# Single-residue edits to a nanobody against archaeal ribonuclease P protein component 2

Target, ribonuclease P protein component 2 from Archaea: MSINRLLPTMEIRERYIVFKIISDKNYSLEDTVKTIWSSILQLFGEVGSSEFHIWIPANLYNENTNTGIIRCSHDYVQQVRAAIALIRNIDHEPLIFKTLGVTGTMRSAKDKFLTVK

Starting nanobody, numbered sequentially along the chain: QVQLVESGGGSVQAGGSLRLSCAASGSTSSLWNMGWFRQAPGKEREGVAALRIRSGTTYYADSVKGRFTVSLDNAKNTVYLQMNSLKPEDTALYYCAATLQLLYRWDYPEEYYYWGQGTQVTVSA

Folding the sequences together gives this model.
Amino acid sequence: MSINRLLPTMEIRERYIVFKIISDKNYSLEDTVKTIWSSILQLFGEVGSSEFHIWIPANLYNENTNTGIIRCSHDYVQQVRAAIALIRNIDHEPLIFKTLGVTGTMRSAKDKFLTVK
Amino acid sequence: QVQLVESGGGSVQAGGSLRLSCAASGSTSSLWNMGWFRQAPGKEREGVAALRIRSGTTYYADSVKGRFTVSLDNAKNTVYLQMNSLKPEDTALYYCAATLQLLYRWDYPEEYYYWGQGTQVTVSA
């Protein structure tokens, strides 16, 4: 079997959710990652969320602009977006997670949403 | 902040054994996973082994399965890599790494937020 004939279900199709935290304050990577994961686990549990294939790249989170990327499986984009939309605060400070866009590649996420300052 | 310090590297003849240690300090309660990567001269950094802290689930590269064992001492916040039946191909700078989130791709360096400075392992023929 040639490599070109791999079954589609054996390949992971990923999406990149670009987010911004709208707030009067800036938030560290650690607090942001903990808060995102807390919401995901609260809504979907560890078993459910294990299928989402979530990764929050540390090197692409910008504490000065509160912007970052969540990678997930294409099947679960709306669940992840719902989870971050339900977050109302970090440490009792009100905020909103806004999805700036969703892309099919990391390069597109960076080029379209993170390089414009 | 978390600091990672590797130790236990050195030189050994092929077929020998070494045990690497990685001590974590700082705000270690936020860590979810720890792992080992290696980089030989002129090559890309590659994943060797990883461990989920809470469940004890382990992951290994195919090239080291059956020879290497990753383990955790929770009381000391220390991850070990027991390396047996060492081959010259195992010669590399070995790095400890840790992350704040569940691993999806345990062997992707981009998933790891904290890194040690590395410890050299040299296996002579």

All structures and binding outcomes described here come from computation, not measurement.

## 1. L102Y in CDR3

The sequence containing L102Y is predicted to bind about as tightly as the starting design, which remains the working design. Binder Leu102 rests against Trp37 on a target helix, and tyrosine does the same. The larger aromatic side chain finds no new partner, which may be why it brings no advantage.

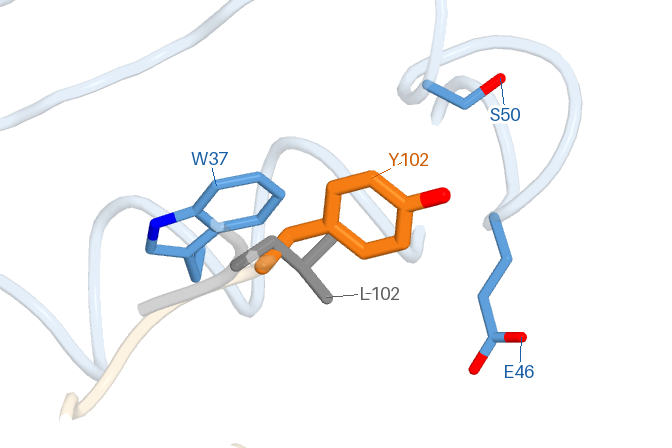
L102Y is shown near Trp37, Glu46 and Ser50, with the old side chain in gray, the new one in orange and target residues in blue. Here and below, any dashes link polar atoms that lie close in one sampled model; the text follows the consensus of the predictions, so the two can differ.

## 2. Y104H in CDR3

Y104H is predicted to roughly preserve affinity, and the working design is unchanged. Binder Tyr104 lies against target His53 and Arg71. Histidine exchanges this packing for a hydrogen bond to Arg71, while the backbone of binder Gln1 gains a hydrogen bond to target Glu30. The polar gains plausibly offset the lost packing.

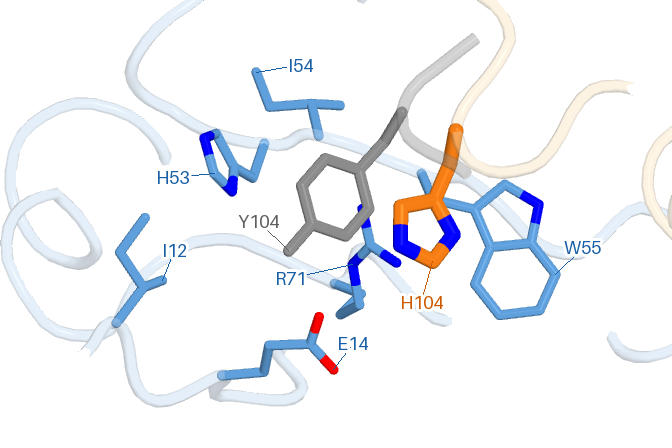
Y104H is shown with target His53, Ile54, Trp55 and Arg71.

## 3. L102A in CDR3

The L102A variant is computed to be a roughly equivalent binder and is not carried forward. Even alanine's methyl group stays in contact with target Trp37. Together with step 1, this suggests that side-chain size matters little at this position.

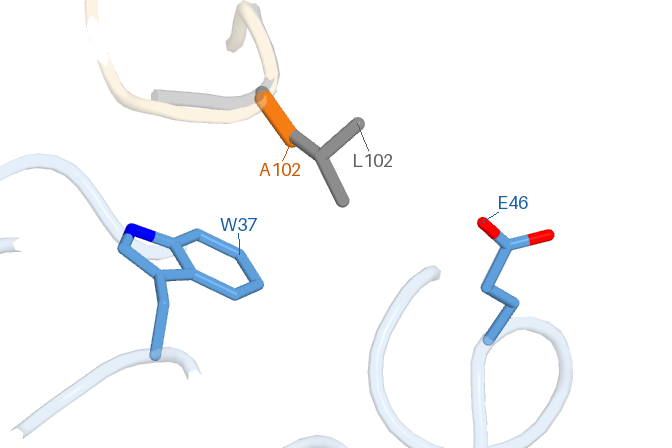
L102A is shown with target Trp37 and Glu46.

## 4. W32R in CDR1

Predicted binding improves under W32R, and the edit enters the working design. Binder Trp32 sits against target Leu41, whereas arginine only grazes Lys34, Trp37, Ser38 and Leu41 along the target helix. Elsewhere, binder Leu100 gains contact with target Val33, and the binder's Gln1 backbone hydrogen-bonds to target Glu30. Arginine's own contacts do not explain the gain. Replacing a rigid ring with a flexible chain may let the rest of the binder settle more closely.

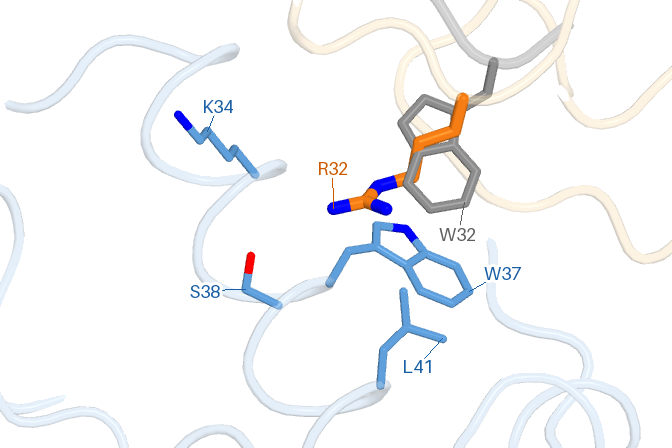
W32R is shown with target Lys34, Trp37, Ser38 and Leu41.

## 5. S30Y in CDR1

Given S30Y, modelled affinity rises, and the edit joins W32R in the working design. Binder Ser30 scarcely reaches target Lys34, but tyrosine lies against it. An aromatic ring suits the long aliphatic stem of lysine, a likely source of the benefit.

Other binder residues shift too. Arg32 meets target Leu41, Ser55 hydrogen-bonds to target Glu46, and Leu100 reaches target Lys34. Binder Gln1 loses its bond to target Glu30, and binder Gln101 loses contact with target Trp55.

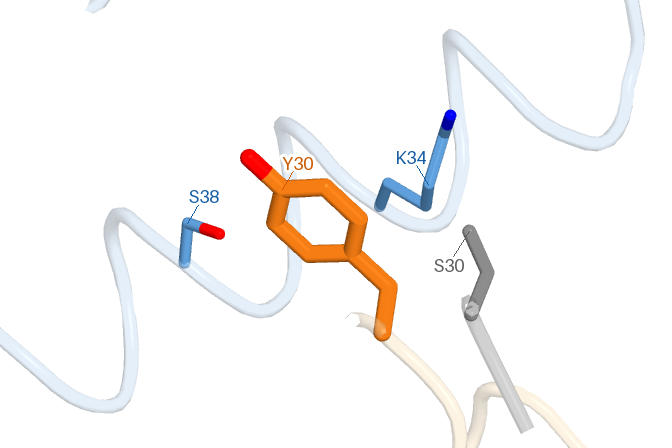
S30Y is shown with target Lys34 and Ser38.

## 6. Y114L in CDR3

With Y114L, the working design is expected to remain the better binder by a wide margin, so the edit is rejected. Binder Tyr114 lies against target Glu30. With leucine, the complex cannot be modelled reliably, so no new contacts can be described. The ring or its hydroxyl may help position CDR3, but the cause is uncertain.

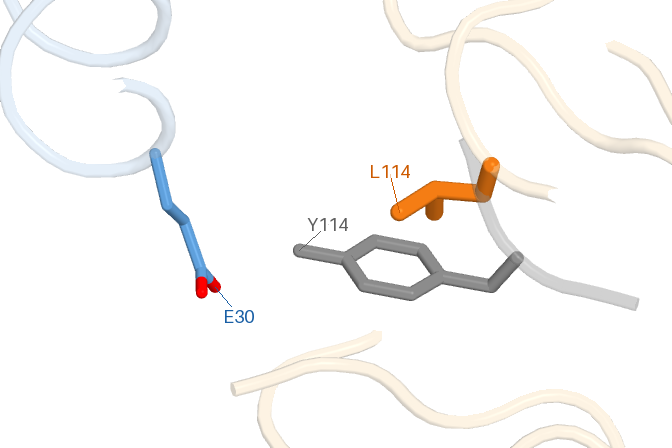
Y114L is shown with target Glu30.

## 7. Y104F in CDR3

The sequence containing Y104F is predicted to bind more loosely and is set aside. Binder Tyr104 now contacts target His53, and phenylalanine contacts both His53 and Arg71. However, binder Ser55 loses its hydrogen bond to target Glu46, and binder Leu100 leaves target Lys34. Since histidine is tolerated in step 2, the position may prefer a ring with a polar group, although the tyrosine shows no hydrogen bond to the target at this stage.

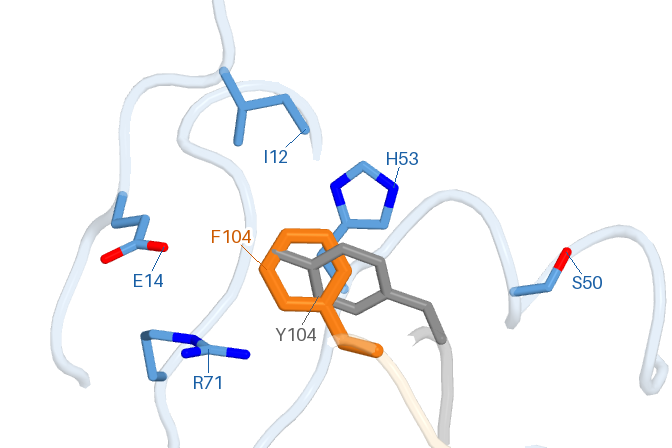
Y104F is shown with target Ser50, His53 and Arg71.

## 8. S55R in CDR2

S55R is predicted to reduce affinity, so the working design keeps serine. Binder Ser55 hydrogen-bonds to target Glu46, and arginine instead lies against that residue and forms a salt bridge. Meanwhile, binder Arg32 loses target Leu41 and binder Leu100 loses target Lys34. The charge pair may not repay the cost of fitting in a much longer side chain.

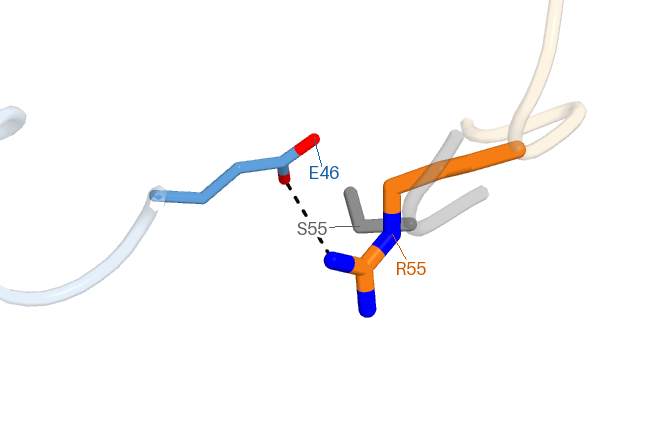
S55R is shown with target Glu46.

## 9. E111L in CDR3

The E111L variant is computed to be an improved binder and becomes the working design. Binder Glu111 contacts Trp55 in a target loop and forms a salt bridge with Arg71 on a target strand. Leucine gives up the bridge but keeps the tryptophan contact, and binder Tyr104 gains contact with target Ile54 and a hydrogen bond to Arg71. The binder loses the Arg32 contact with target Leu41, the Ser55 bond to target Glu46 and the Leu100 contact with target Lys34.

A nonpolar side chain probably suits the indole ring better than a carboxylate does, while Tyr104 gives the target arginine another partner.

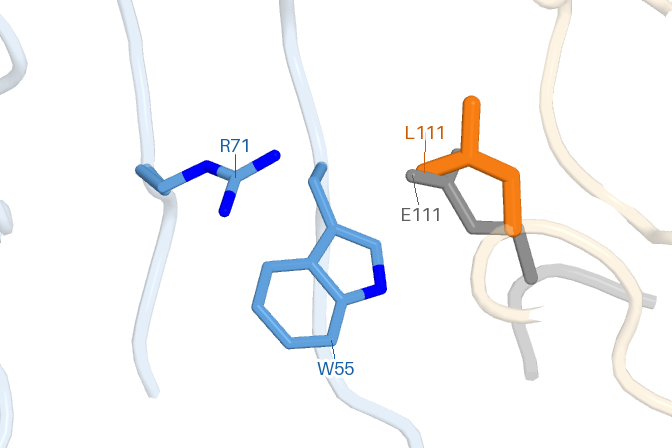
E111L is shown with target Trp55 and Arg71.

## 10. Y113F in CDR3

Predicted binding is severely impaired under Y113F, and the edit is discarded. Binder Tyr113 nestles against target Leu29, Val33 and Ala58 and hydrogen-bonds to the backbone of target Ile56. Phenylalanine retains Leu29 and Ala58 but loses the bond and the Val33 contact. Only the hydroxyl is removed, which suggests that it anchors the ring in this nonpolar patch.

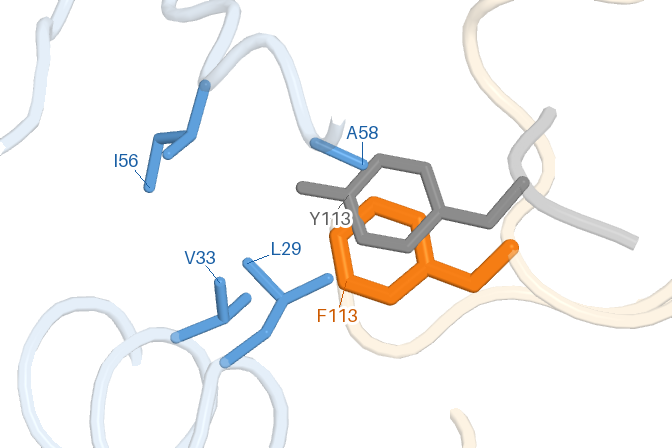
Y113F is shown with target Leu29, Val33, Ile56 and Ala58.

## 11. R32P in CDR1

Given R32P, modelled affinity drops sharply, so arginine stays. Binder Arg32 brushes target Lys34, Trp37, Ser38 and Leu41, while proline makes no lasting contact. Binder Leu100 moves from target Val33 to Leu29, binder Gln101 hydrogen-bonds to target Trp37, and binder Glu110 forms a salt bridge with target Arg71. Losing such light contacts hardly accounts for so large a drop. Proline restricts the backbone and lacks an amide hydrogen, so it may distort CDR1.

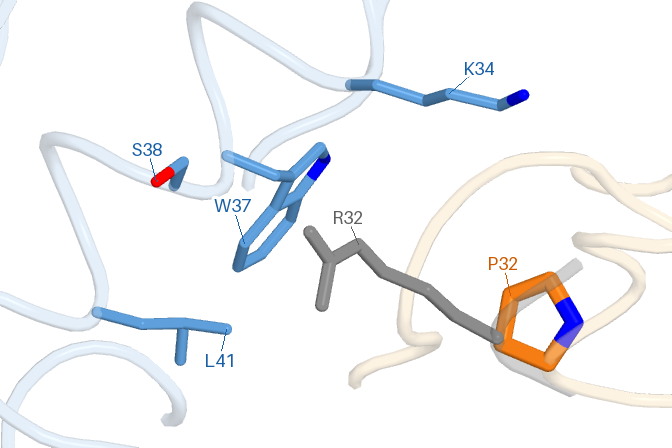
R32P is shown with target Lys34, Trp37, Ser38 and Leu41.

## 12. R52Y in CDR2

With R52Y, the working design is expected to be roughly matched, and it stays as it is. Binder Arg52 forms a salt bridge with target Glu46, whereas tyrosine has no persistent partner on the target. Binder Leu100 gains contact with target Leu29, and binder Gln101 hydrogen-bonds to the backbone of target Ile54. Either the bridge contributes little or these gains make up for it.

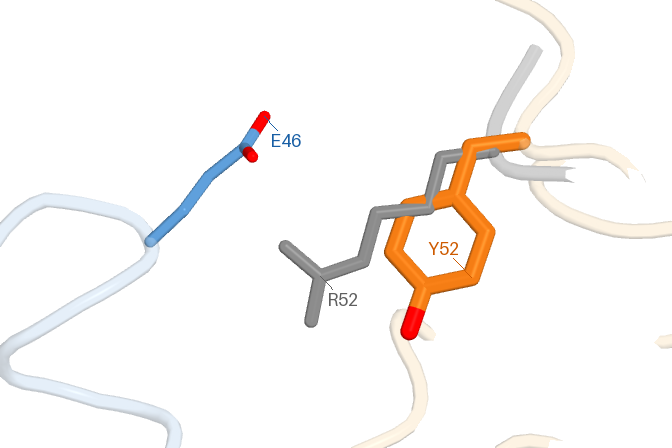
R52Y is shown with target Glu46.

## 13. Y30K in CDR1

The sequence containing Y30K is predicted to bind more loosely and is not kept. Binder Tyr30 now spreads across target Glu30, Asp31 and Lys34 and hydrogen-bonds to Asp31. Lysine still touches Glu30 and Lys34, but engages Asp31 through a salt bridge instead. Tyrosine is favored over both serine and lysine, suggesting that a broad ring with a polar tip covers this charged helix surface better than a short or flexible chain.

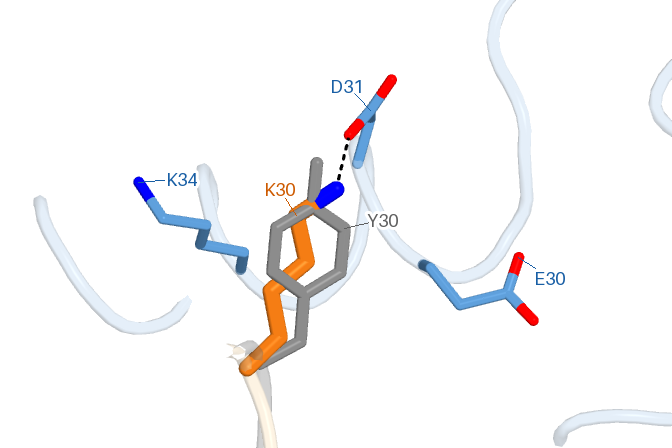
Y30K is shown with target Glu30, Asp31 and Lys34.

## 14. L100Q in CDR3

L100Q is predicted to reduce affinity greatly, and the working design retains leucine. Both side chains contact target Glu30 and Val33, though with glutamine binder Tyr104 loses target Ile54. The contacts alone do not explain the size of the effect. A polar amide pressed against valine probably pays for shedding water without gaining a hydrogen bond in return.

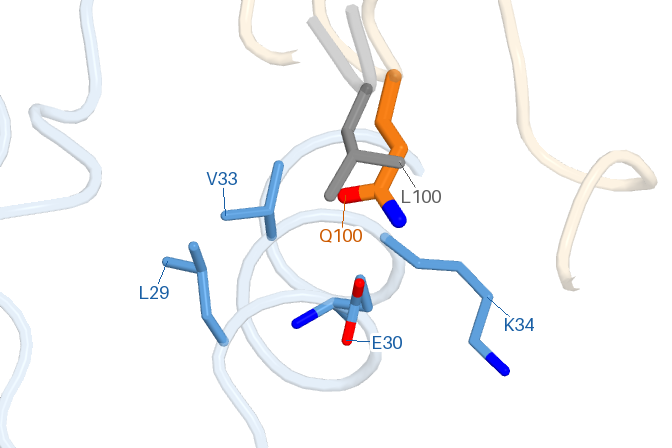
L100Q is shown with target Leu29, Glu30, Val33 and Lys34.

## 15. L102E in CDR3

The L102E variant is computed to be an improved binder, and the edit is carried forward. Binder Leu102 now touches target Trp37, Leu41 and Glu46. Glutamate keeps Trp37 and Leu41 but puts a negative charge close to Glu46, and binder Arg52 loses its salt bridge to that residue. Elsewhere, binder Leu100 reaches target Leu29, binder Gln101 hydrogen-bonds to the target's Ile54 backbone, and binder Glu110 pairs with target Arg71.

The local chemistry does not explain the gain, since like charges repel. With tyrosine and alanine both neutral earlier, the benefit may come indirectly from how the rest of CDR3 sits.

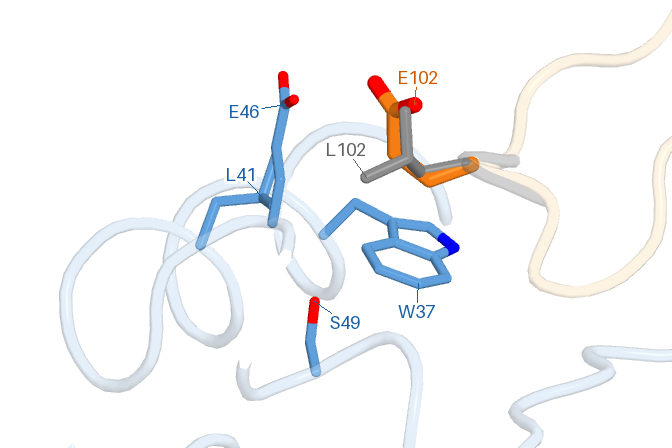
L102E is shown with target Trp37, Leu41, Glu46 and Ser49.

## 16. R32W in CDR1

Predicted binding is greatly impaired under R32W, which reverses step 4 and is rejected. Where binder Arg32 only skims the target helix, tryptophan presses against Trp37 and Leu41. Binder Arg52 regains its bridge to target Glu46, and binder Gln101 bonds to target Trp37. However, binder Leu100 loses target Val33, Gln101 loses the target's Ile54 backbone, and binder Glu102 loses target Leu41. The bulky ring appears to win its contacts at the expense of CDR3.

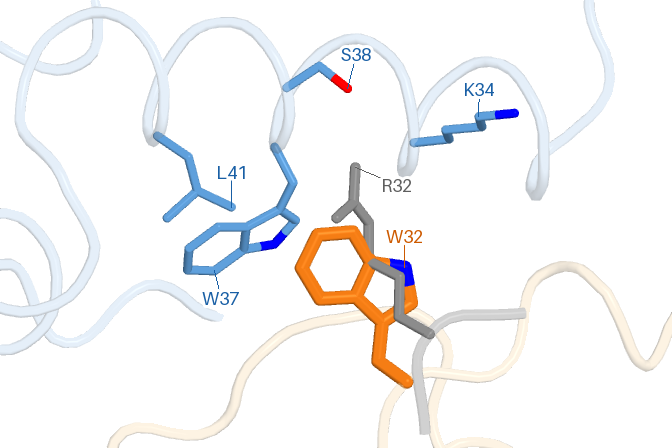
R32W is shown with target Lys34, Trp37, Ser38 and Leu41.

## 17. L111E in CDR3

Given L111E, modelled affinity drops sharply, so leucine is retained. Binder Leu111 lies against target Trp55, whereas the restored glutamate holds no stable contact and does not recover its bridge to target Arg71. Binder Gln101 gains contact with target Ile56 but loses its bond to the Ile54 backbone. Binder Leu100 also loses target Leu29, and binder Tyr104 loses target Ser50. As in step 9, a nonpolar partner seems to suit Trp55 better.

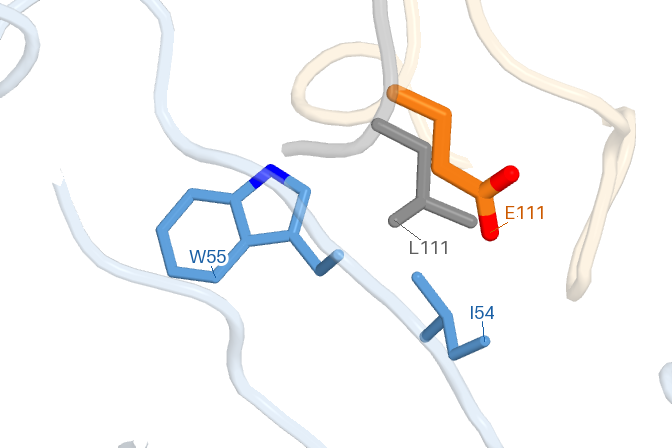
L111E is shown with target Ile54 and Trp55.

## Final design and what the predictions favor

The best design carries S30Y, W32R, L102E and E111L. It is predicted to bind far better than the starting nanobody, and its interface is modelled with confidence.

Final sequence: QVQLVESGGGSVQAGGSLRLSCAASGSTSYLRNMGWFRQAPGKEREGVAALRIRSGTTYYADSVKGRFTVSLDNAKNTVYLQMNSLKPEDTALYYCAATLQELYRWDYPELYYYWGQGTQVTVSA

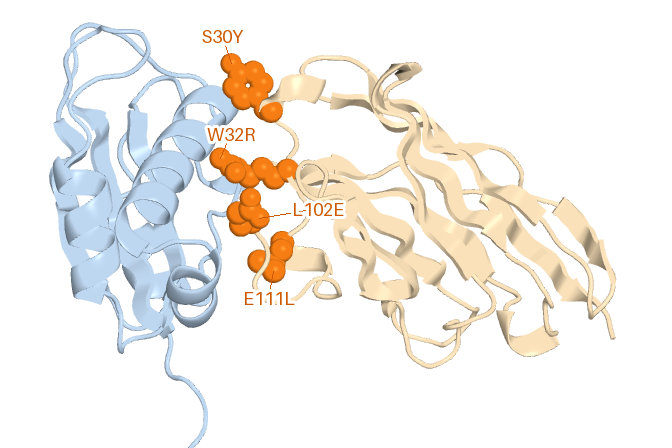
The final complex is shown with the target in pale blue, the binder in pale orange and the side chains that differ from the start as orange spheres.

The predictions favor an interface carried mainly by CDR3. Binder position 100 needs a nonpolar side chain against target Leu29 and Val33, and position 111 needs one against target Trp55. Tyrosine is preferred at binder position 113, where it bonds to the target's Ile56 backbone, and at 114, beside target Glu30. Binder position 104 favors a ring able to hydrogen-bond near target Arg71. Binder Gln101 and Glu110 bond to the backbone of the target loop from Ile54 to Ile56, although neither is tested by an edit.

In CDR1, the predictions favor tyrosine at position 30, across target Glu30, Asp31 and Lys34, and arginine over bulky tryptophan or rigid proline at 32. Binder position 102 tolerates varied side chains, with glutamate preferred for reasons that remain unclear.

The predictions argue against removing the hydroxyl at binder position 104 or 113 by substituting phenylalanine, and against glutamine at 100 or glutamate at 111. They also discourage trading well-fitted contacts for salt bridges, since those to target Asp31 and Glu46 bring no evident gain.